A nanobody against a BolA family transcriptional regulator

A glutamate juts from a loop of this BolA family regulator from Pseudomonadota, its negative charge set beside a patch of valine, leucine and alanines. The starting nanobody is modelled across that patch.

Target: MTSTLDLIREKLAVLEPEHISLEDDSAAHAGHAGAREGGHYQLTIVSAAFTGLNRVARHRLVYQTLGELMQTRIHALAIQALSPDEL

Starting nanobody: QVQLVESGGGVVQPGRSLRLSCAASGSISSIKIMGWYRQAPGKQRELVASIFRPIGLTNYADSVKGRFTISRDNSKNTMYLQMNSLKPEDTAVYYCYAIARLRTLSGRKRYNHYWGQGTQVTVSS

Folding the sequences together gives this model.
Amino acid sequence: MTSTLDLIREKLAVLEPEHISLEDDSAAHAGHAGAREGGHYQLTIVSAAFTGLNRVARHRLVYQTLGELMQTRIHALAIQALSPDEL
Amino acid sequence: QVQLVESGGGVVQPGRSLRLSCAASGSISSIKIMGWYRQAPGKQRELVASIFRPIGLTNYADSVKGRFTISRDNSKNTMYLQMNSLKPEDTAVYYCYAIARLRTLSGRKRYNHYWGQGTQVTVSS
């Protein structure tokens, strides 16, 4: 059984990250009268692929790489995308 | 350990096209990013387009999307920038650049930046 976290890591591997940290925050947002529509995740990712890109372009790259997961599995994604030069 | 040589700049009228080339030599297997920056007089150098080499993923500045196309020929270690529908605001010195990941003798990873000499593109009527 493939978790949403595993699917996210699998998709992001194409960016050859130096570091990736992914946290499932869904429990912190659960329990409201509305039904859950998907998970809340925090992502920190370090990849040379982000070098030279501004914040908007980095987020766009992450969204593009995740593809359909952004519509089917992920309700909210907090992104910290860094280049190796920024460590 | 990486050398970059640009060519293809020139003077053109608005609406015309140019193709820039960047030949890479040296320790080219370590290159993770290749791309183009530009710098107009009195302005900061800005990213135009880049390729993340491992998977060929491209990125473009919003000001050039739909008009410029970055590509590469892996057999010749040459990168290209096809610049269509050129506008006066595209006038700048265009620099090829690369980012390489290298290991030191201790095994540490370093990311080195390399720049070409620049090629002038002038778009004027």

All structures and binding outcomes here are predicted, not measured. Numbering is sequential along each chain, with no antibody scheme. Every change is to the binder, and the starting design is the first running best.

Round 1. The changes are T to I at position 58, in CDR2, and K to P at 109, in CDR3. T58 has no steady target contact, while K109 forms a salt bridge with target E18. With both, the binder is predicted to rank above the running best, and they are kept. P109 packs against E18, and I58 still makes no steady contact. That salt bridge seems dispensable, though neither change can be credited alone.

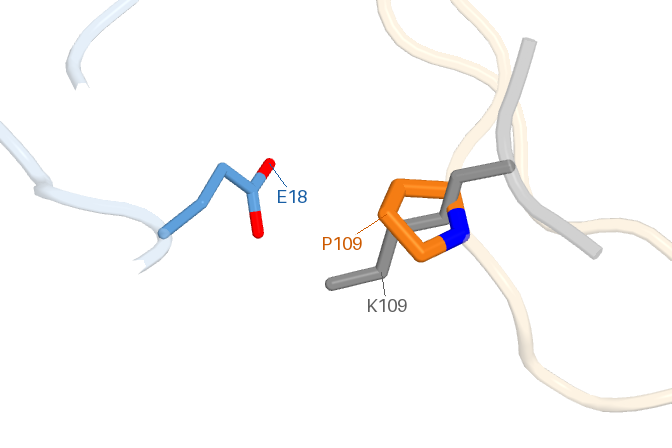
K to P at position 109 beside target E18, with the old side chain gray, the new one orange and target residues blue. The close-ups each come from a single predicted structure, whose polar contacts are dashed; some don't hold up in repeat predictions, and the text doesn't count them.

Round 2. F goes to Y at position 52, in CDR2, and Y to L at 111, in CDR3. F52 rests on target L15, E16 and A49; Y111 hydrogen-bonds to target E18 and packs against it, A48 and P84. Predicted binding trails that of the running best. Y52 adds hydrogen bonds to E16 and the L15 backbone, while L111 touches target A48, P84 and D85 but loses E18. That loss may outweigh the new bonds, but the effects are entangled.

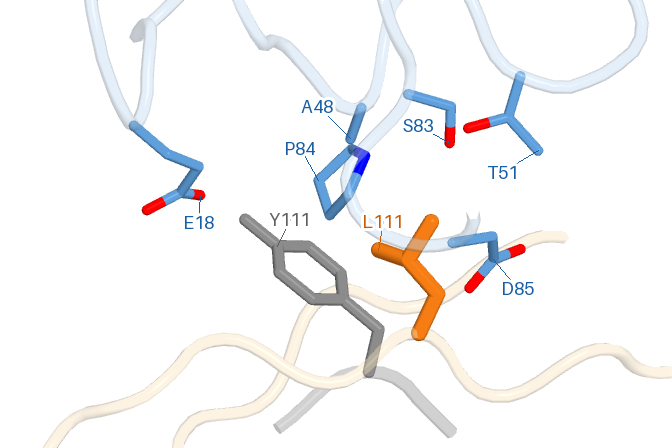
Y to L at position 111, with target E18, A48, P84 and D85.

Round 3. F goes to N at position 52, R to K at 101 and H to N at 113. In CDR3, R101 pairs with target E18 and H113 hydrogen-bonds to target D85; F52 covers the patch around target L15. The modelled interaction is greatly weakened, and no reliable pose emerges. Stripping the ring from a nonpolar patch is a plausible cause, though any of the three could contribute.

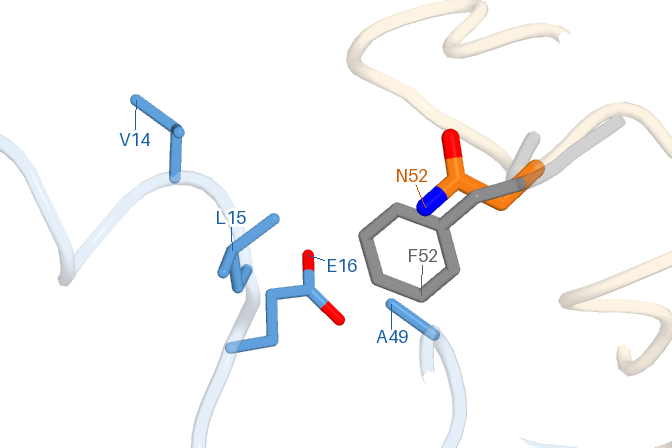
F to N at position 52, laid onto the earlier design's pose, with target V14, L15, E16 and A49.

Round 4. The sole change is F to W at position 52, where F52 touches target L15, E16 and A49. Set against the running best, the variant's computed binding is superior, and W52 is carried forward. It keeps those contacts, reaches target A48 and hydrogen-bonds to the backbone of target V14. A broad ring bearing a donor seems to suit this surface, even as binder R101 and Y111 lose their polar links to target E18.

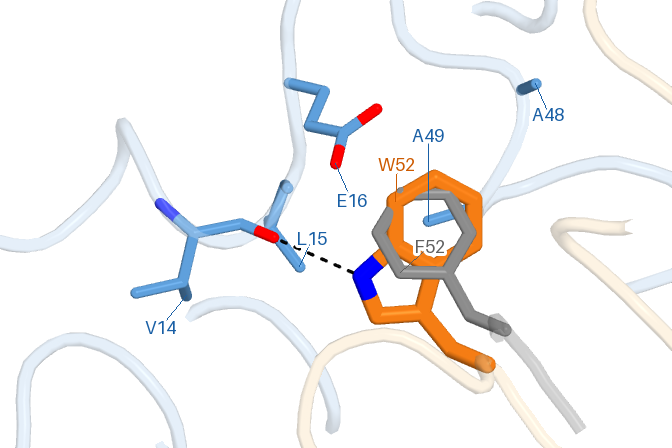
F to W at position 52, with target V14, L15, E16, A48 and A49.

Round 5. Two CDR2 residues change: P to Y at position 54 and L to Q at 57. P54 only grazes target V14 and E16, and L57 leans on L61 in a target helix. Afterward, the binder is expected to bind far more loosely, and its placement is uncertain. Losing proline may relax the loop, and polar glutamine may suit L61 poorly.

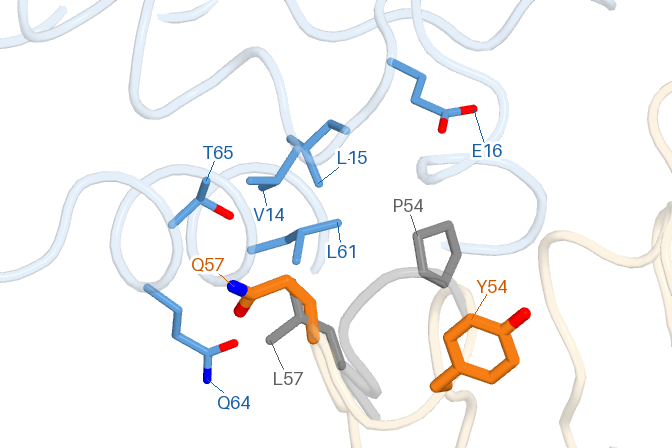
P to Y at position 54 and L to Q at 57, with target V14, E16 and L61.

Round 6. K goes to V at position 32, in CDR1, and R to L at 101. In the running best, both old residues form salt bridges with target E16. With these changes, the binder is predicted to rank below the running best. V32 and L101 hardly reach E16, which suggests that this glutamate needs at least one positive partner.

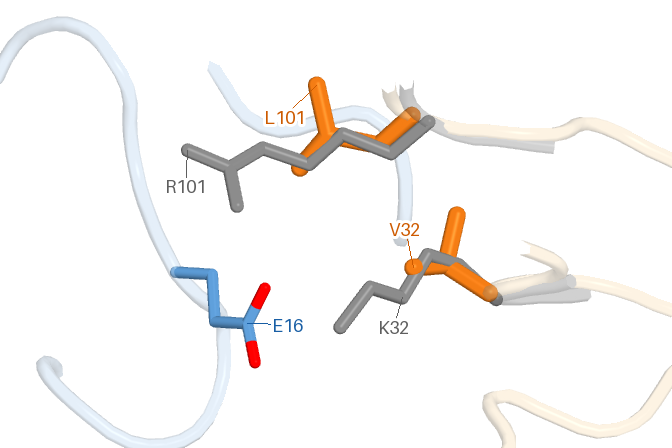
K to V at position 32 and R to L at 101, with target E16.

Round 7. The changes are K to R at position 32, W to L at 52 and S to T at 106. K32 pairs with target E16, W52 spans target V14 to E16 plus A48 and A49, and S106 in CDR3 has no steady contact. Predicted binding falls far behind that of the running best. R32 keeps the salt bridge and T106 stays unengaged, but L52 retains only target L15 and A49. The lost ring and backbone hydrogen bond are the likeliest cause, and new salt bridges elsewhere apparently cannot compensate.

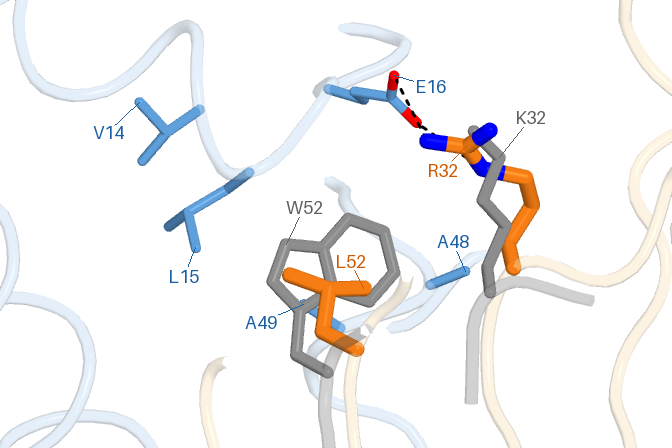
W to L at position 52 and K to R at 32, with target V14, L15, E16, A48 and A49.

Round 8. I goes to N at position 33, in CDR1, and H to N at 113. I33 sits against target A49, while H113 now just brushes target T51 and D85. The modelled interaction is weakened. N33 hydrogen-bonds to the backbone of target A48, and N113 has no steady contact. One polar bond may be poor payment for nonpolar packing, though position 113 could share the blame.

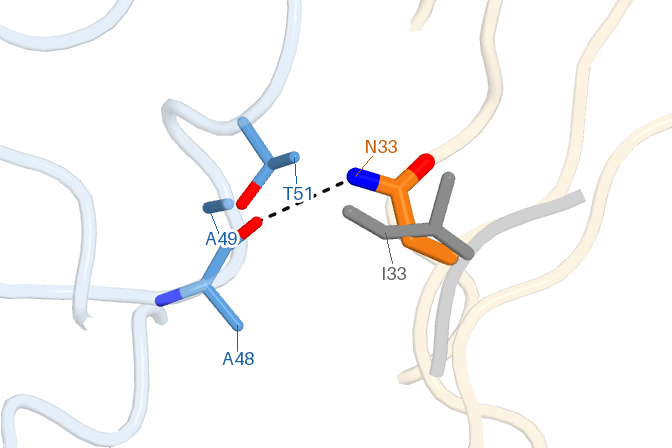
I to N at position 33, with target A48, A49 and T51.

Round 9. N goes to F at position 59, in CDR2, and Y to N at 97, in CDR3. N59 lies against target L53, and Y97 skims target T51. The variant's computed binding is about the same as that of the running best, which stays. F59 adds contact with target A57, while N97 makes no steady contact. Either both changes matter little or their effects cancel.

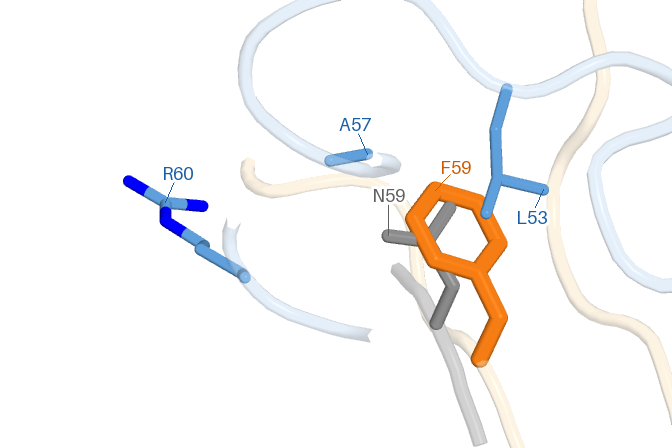
N to F at position 59, with target L53, A57 and R60.

Round 10. P goes to A at position 54, where P54 makes only glancing contact with target V14 and E16. After this change, the binder is expected to bind much more loosely, with no dependable pose. Such faint contacts do not explain the drop. Proline restricts the backbone, so it may hold CDR2 in shape for its neighbours.

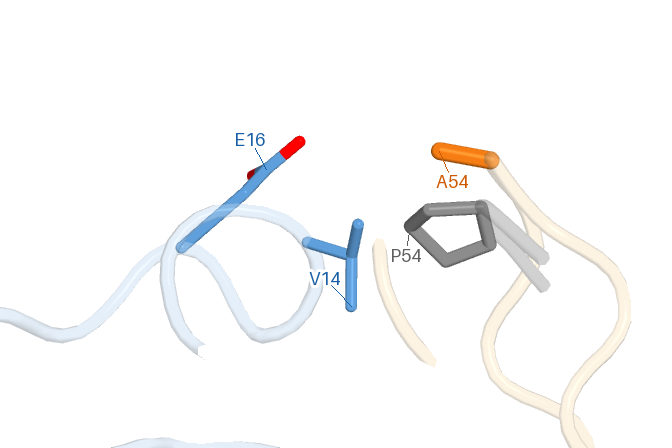
P to A at position 54, with target V14 and E16.

Round 11. L goes to F at position 57, where L57 touches only target L61. With this change, the binder is predicted to rank above the running best, and F57 is kept. The ring lies against target R60, L61 and Q64. Its flat face probably covers more of the helix, including the nonpolar stems of the arginine and glutamine.

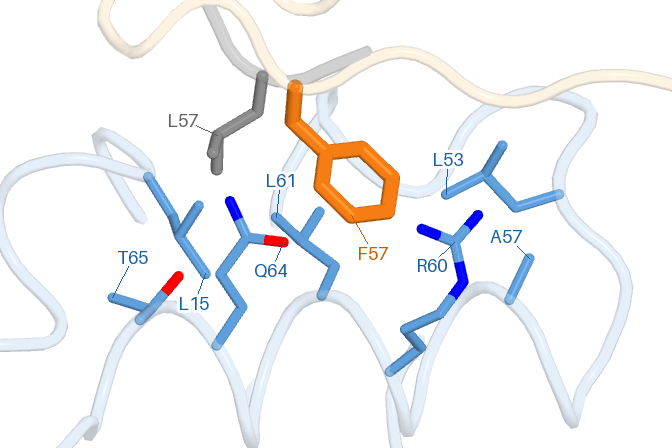
L to F at position 57, with target R60, L61 and Q64.

Round 12. F goes to I at position 57 and I to W at 99, in CDR3. F57 covers target R60, L61 and Q64, and I99 meets target T51. Predicted binding trails that of the running best by a wide margin. I57 holds only L61, W99 contacts target A48, and binder Y111 loses its own A48 contact. Reduced helix coverage and crowding by tryptophan may both contribute.

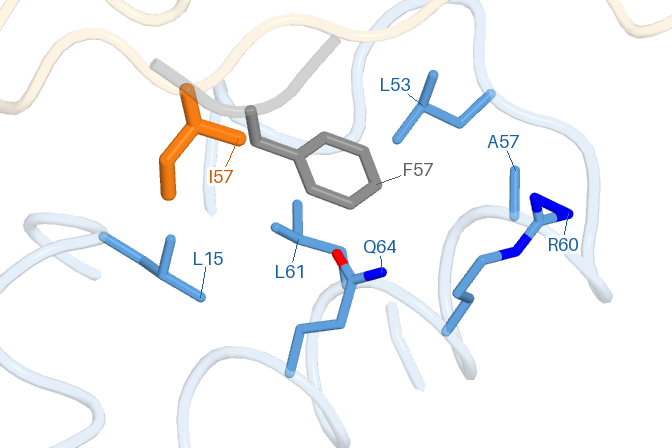
F to I at position 57, with target R60, L61 and Q64.

Round 13. N goes to W at position 59. N59 touches target L53 and now also hydrogen-bonds to target R60. The modelled interaction is weakened. W59 packs against L53 and target A57 but gives up the hydrogen bond. As with phenylalanine in round 9, reaching A57 brings no evident gain, and here the lost bond or greater bulk may carry a cost.

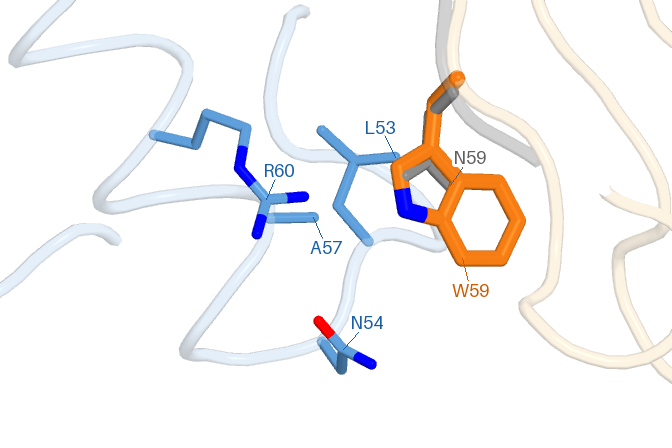
N to W at position 59, with target L53, A57 and R60.

Round 14. P goes to S at position 54, again at the fringe of target V14 and E16. Against the running best, computed binding is far inferior. S54 gains a hydrogen bond to the V14 backbone, while binder W52 loses target A48. Tyrosine, alanine and serine have each accompanied a large drop here, which points to proline shaping the loop.

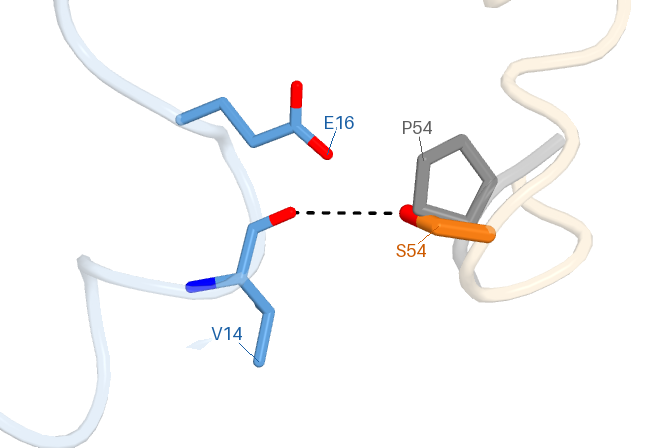
P to S at position 54, with target V14 and E16.

Round 15. The changes are K to R at position 32, W to Y at 52 and I to L at 99. K32 pairs with target E16, W52 covers the patch around target L15, and I99 meets target T51. Afterward, the binder is predicted to bind tighter, and all three are kept. R32 holds E16, Y52 keeps target L15, A49 and the V14 backbone bond, and L99 shifts to target A48. Binder I58 gains a backbone hydrogen bond to target R60, and binder R108 pairs with target E18. Tyrosine seems to supply the ring and donor that leucine lacked in round 7, though no change is isolated.

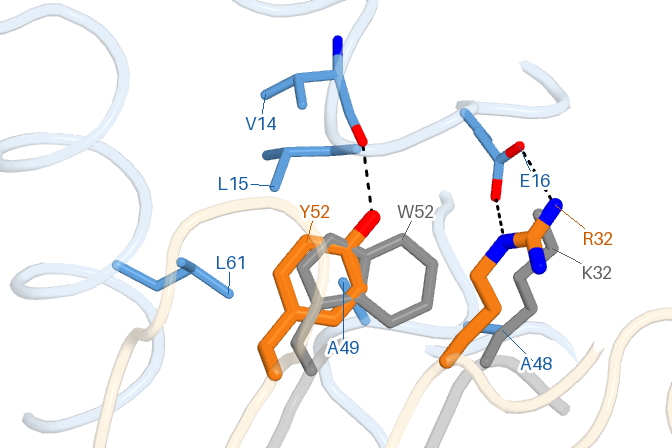
W to Y at position 52 and K to R at 32, with target V14, L15, E16 and A49.

Round 16. L goes back to I at position 99, where L99 touches target A48. With this change, the binder is expected to rank alongside the running best, so L99 stays. I99 returns to target T51, and the salt bridge from binder R108 to target E18 disappears. The previous gain therefore probably owes more to position 32, 52 or both.

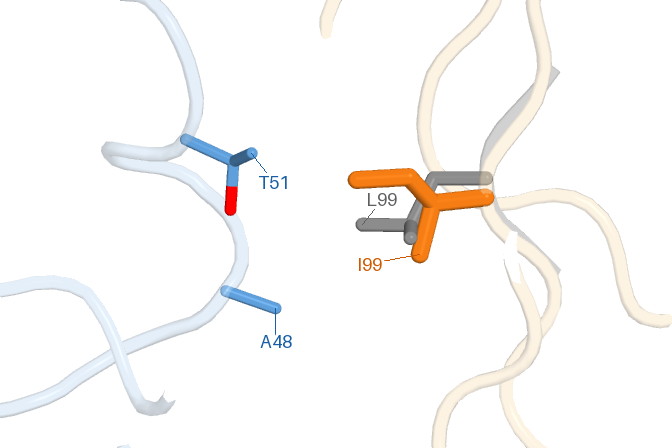
L to I at position 99, with target A48 and T51.

The best design overall comes from round 15. It differs from the start at R32, Y52, F57, I58, L99 and P109, and is predicted to bind far better, with a confidently modelled interface.

Final nanobody: QVQLVESGGGVVQPGRSLRLSCAASGSISSIRIMGWYRQAPGKQRELVASIYRPIGFINYADSVKGRFTISRDNSKNTMYLQMNSLKPEDTAVYYCYALARLRTLSGRPRYNHYWGQGTQVTVSS

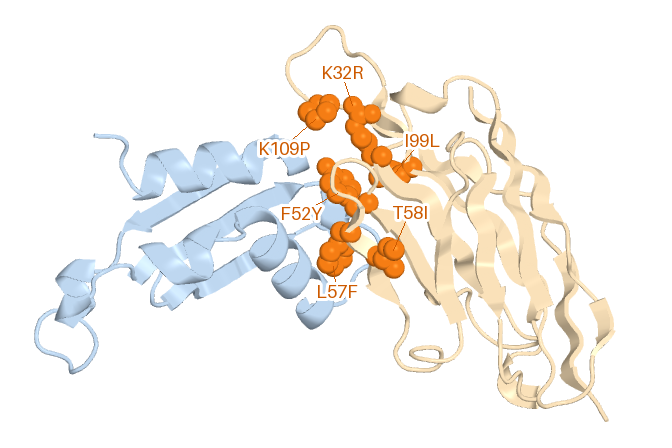
The final complex, with the target pale blue, the binder pale orange and side chains that differ from the start as orange spheres.

The predictions favor an interface carried mainly by CDR2. Binder position 52 suits an aromatic residue, Y or W, that covers target L15 and A49 and donates a hydrogen bond to the V14 backbone. Position 57 suits phenylalanine along target R60, L61 and Q64, and position 54 needs proline despite its scant contact. Around this core, the models favor positive side chains at binder positions 32 and 101 for target E16, isoleucine at 33, asparagine at 59, leucine or isoleucine at 99, and tyrosine at 111. Salt bridges to target E18 appear optional.

The clearest things to avoid are replacing binder P54 and placing tryptophan at 59. Combined changes also argue, less directly, against nonaromatic residues at 52, smaller or polar ones at 57, and removing both positive partners of target E16.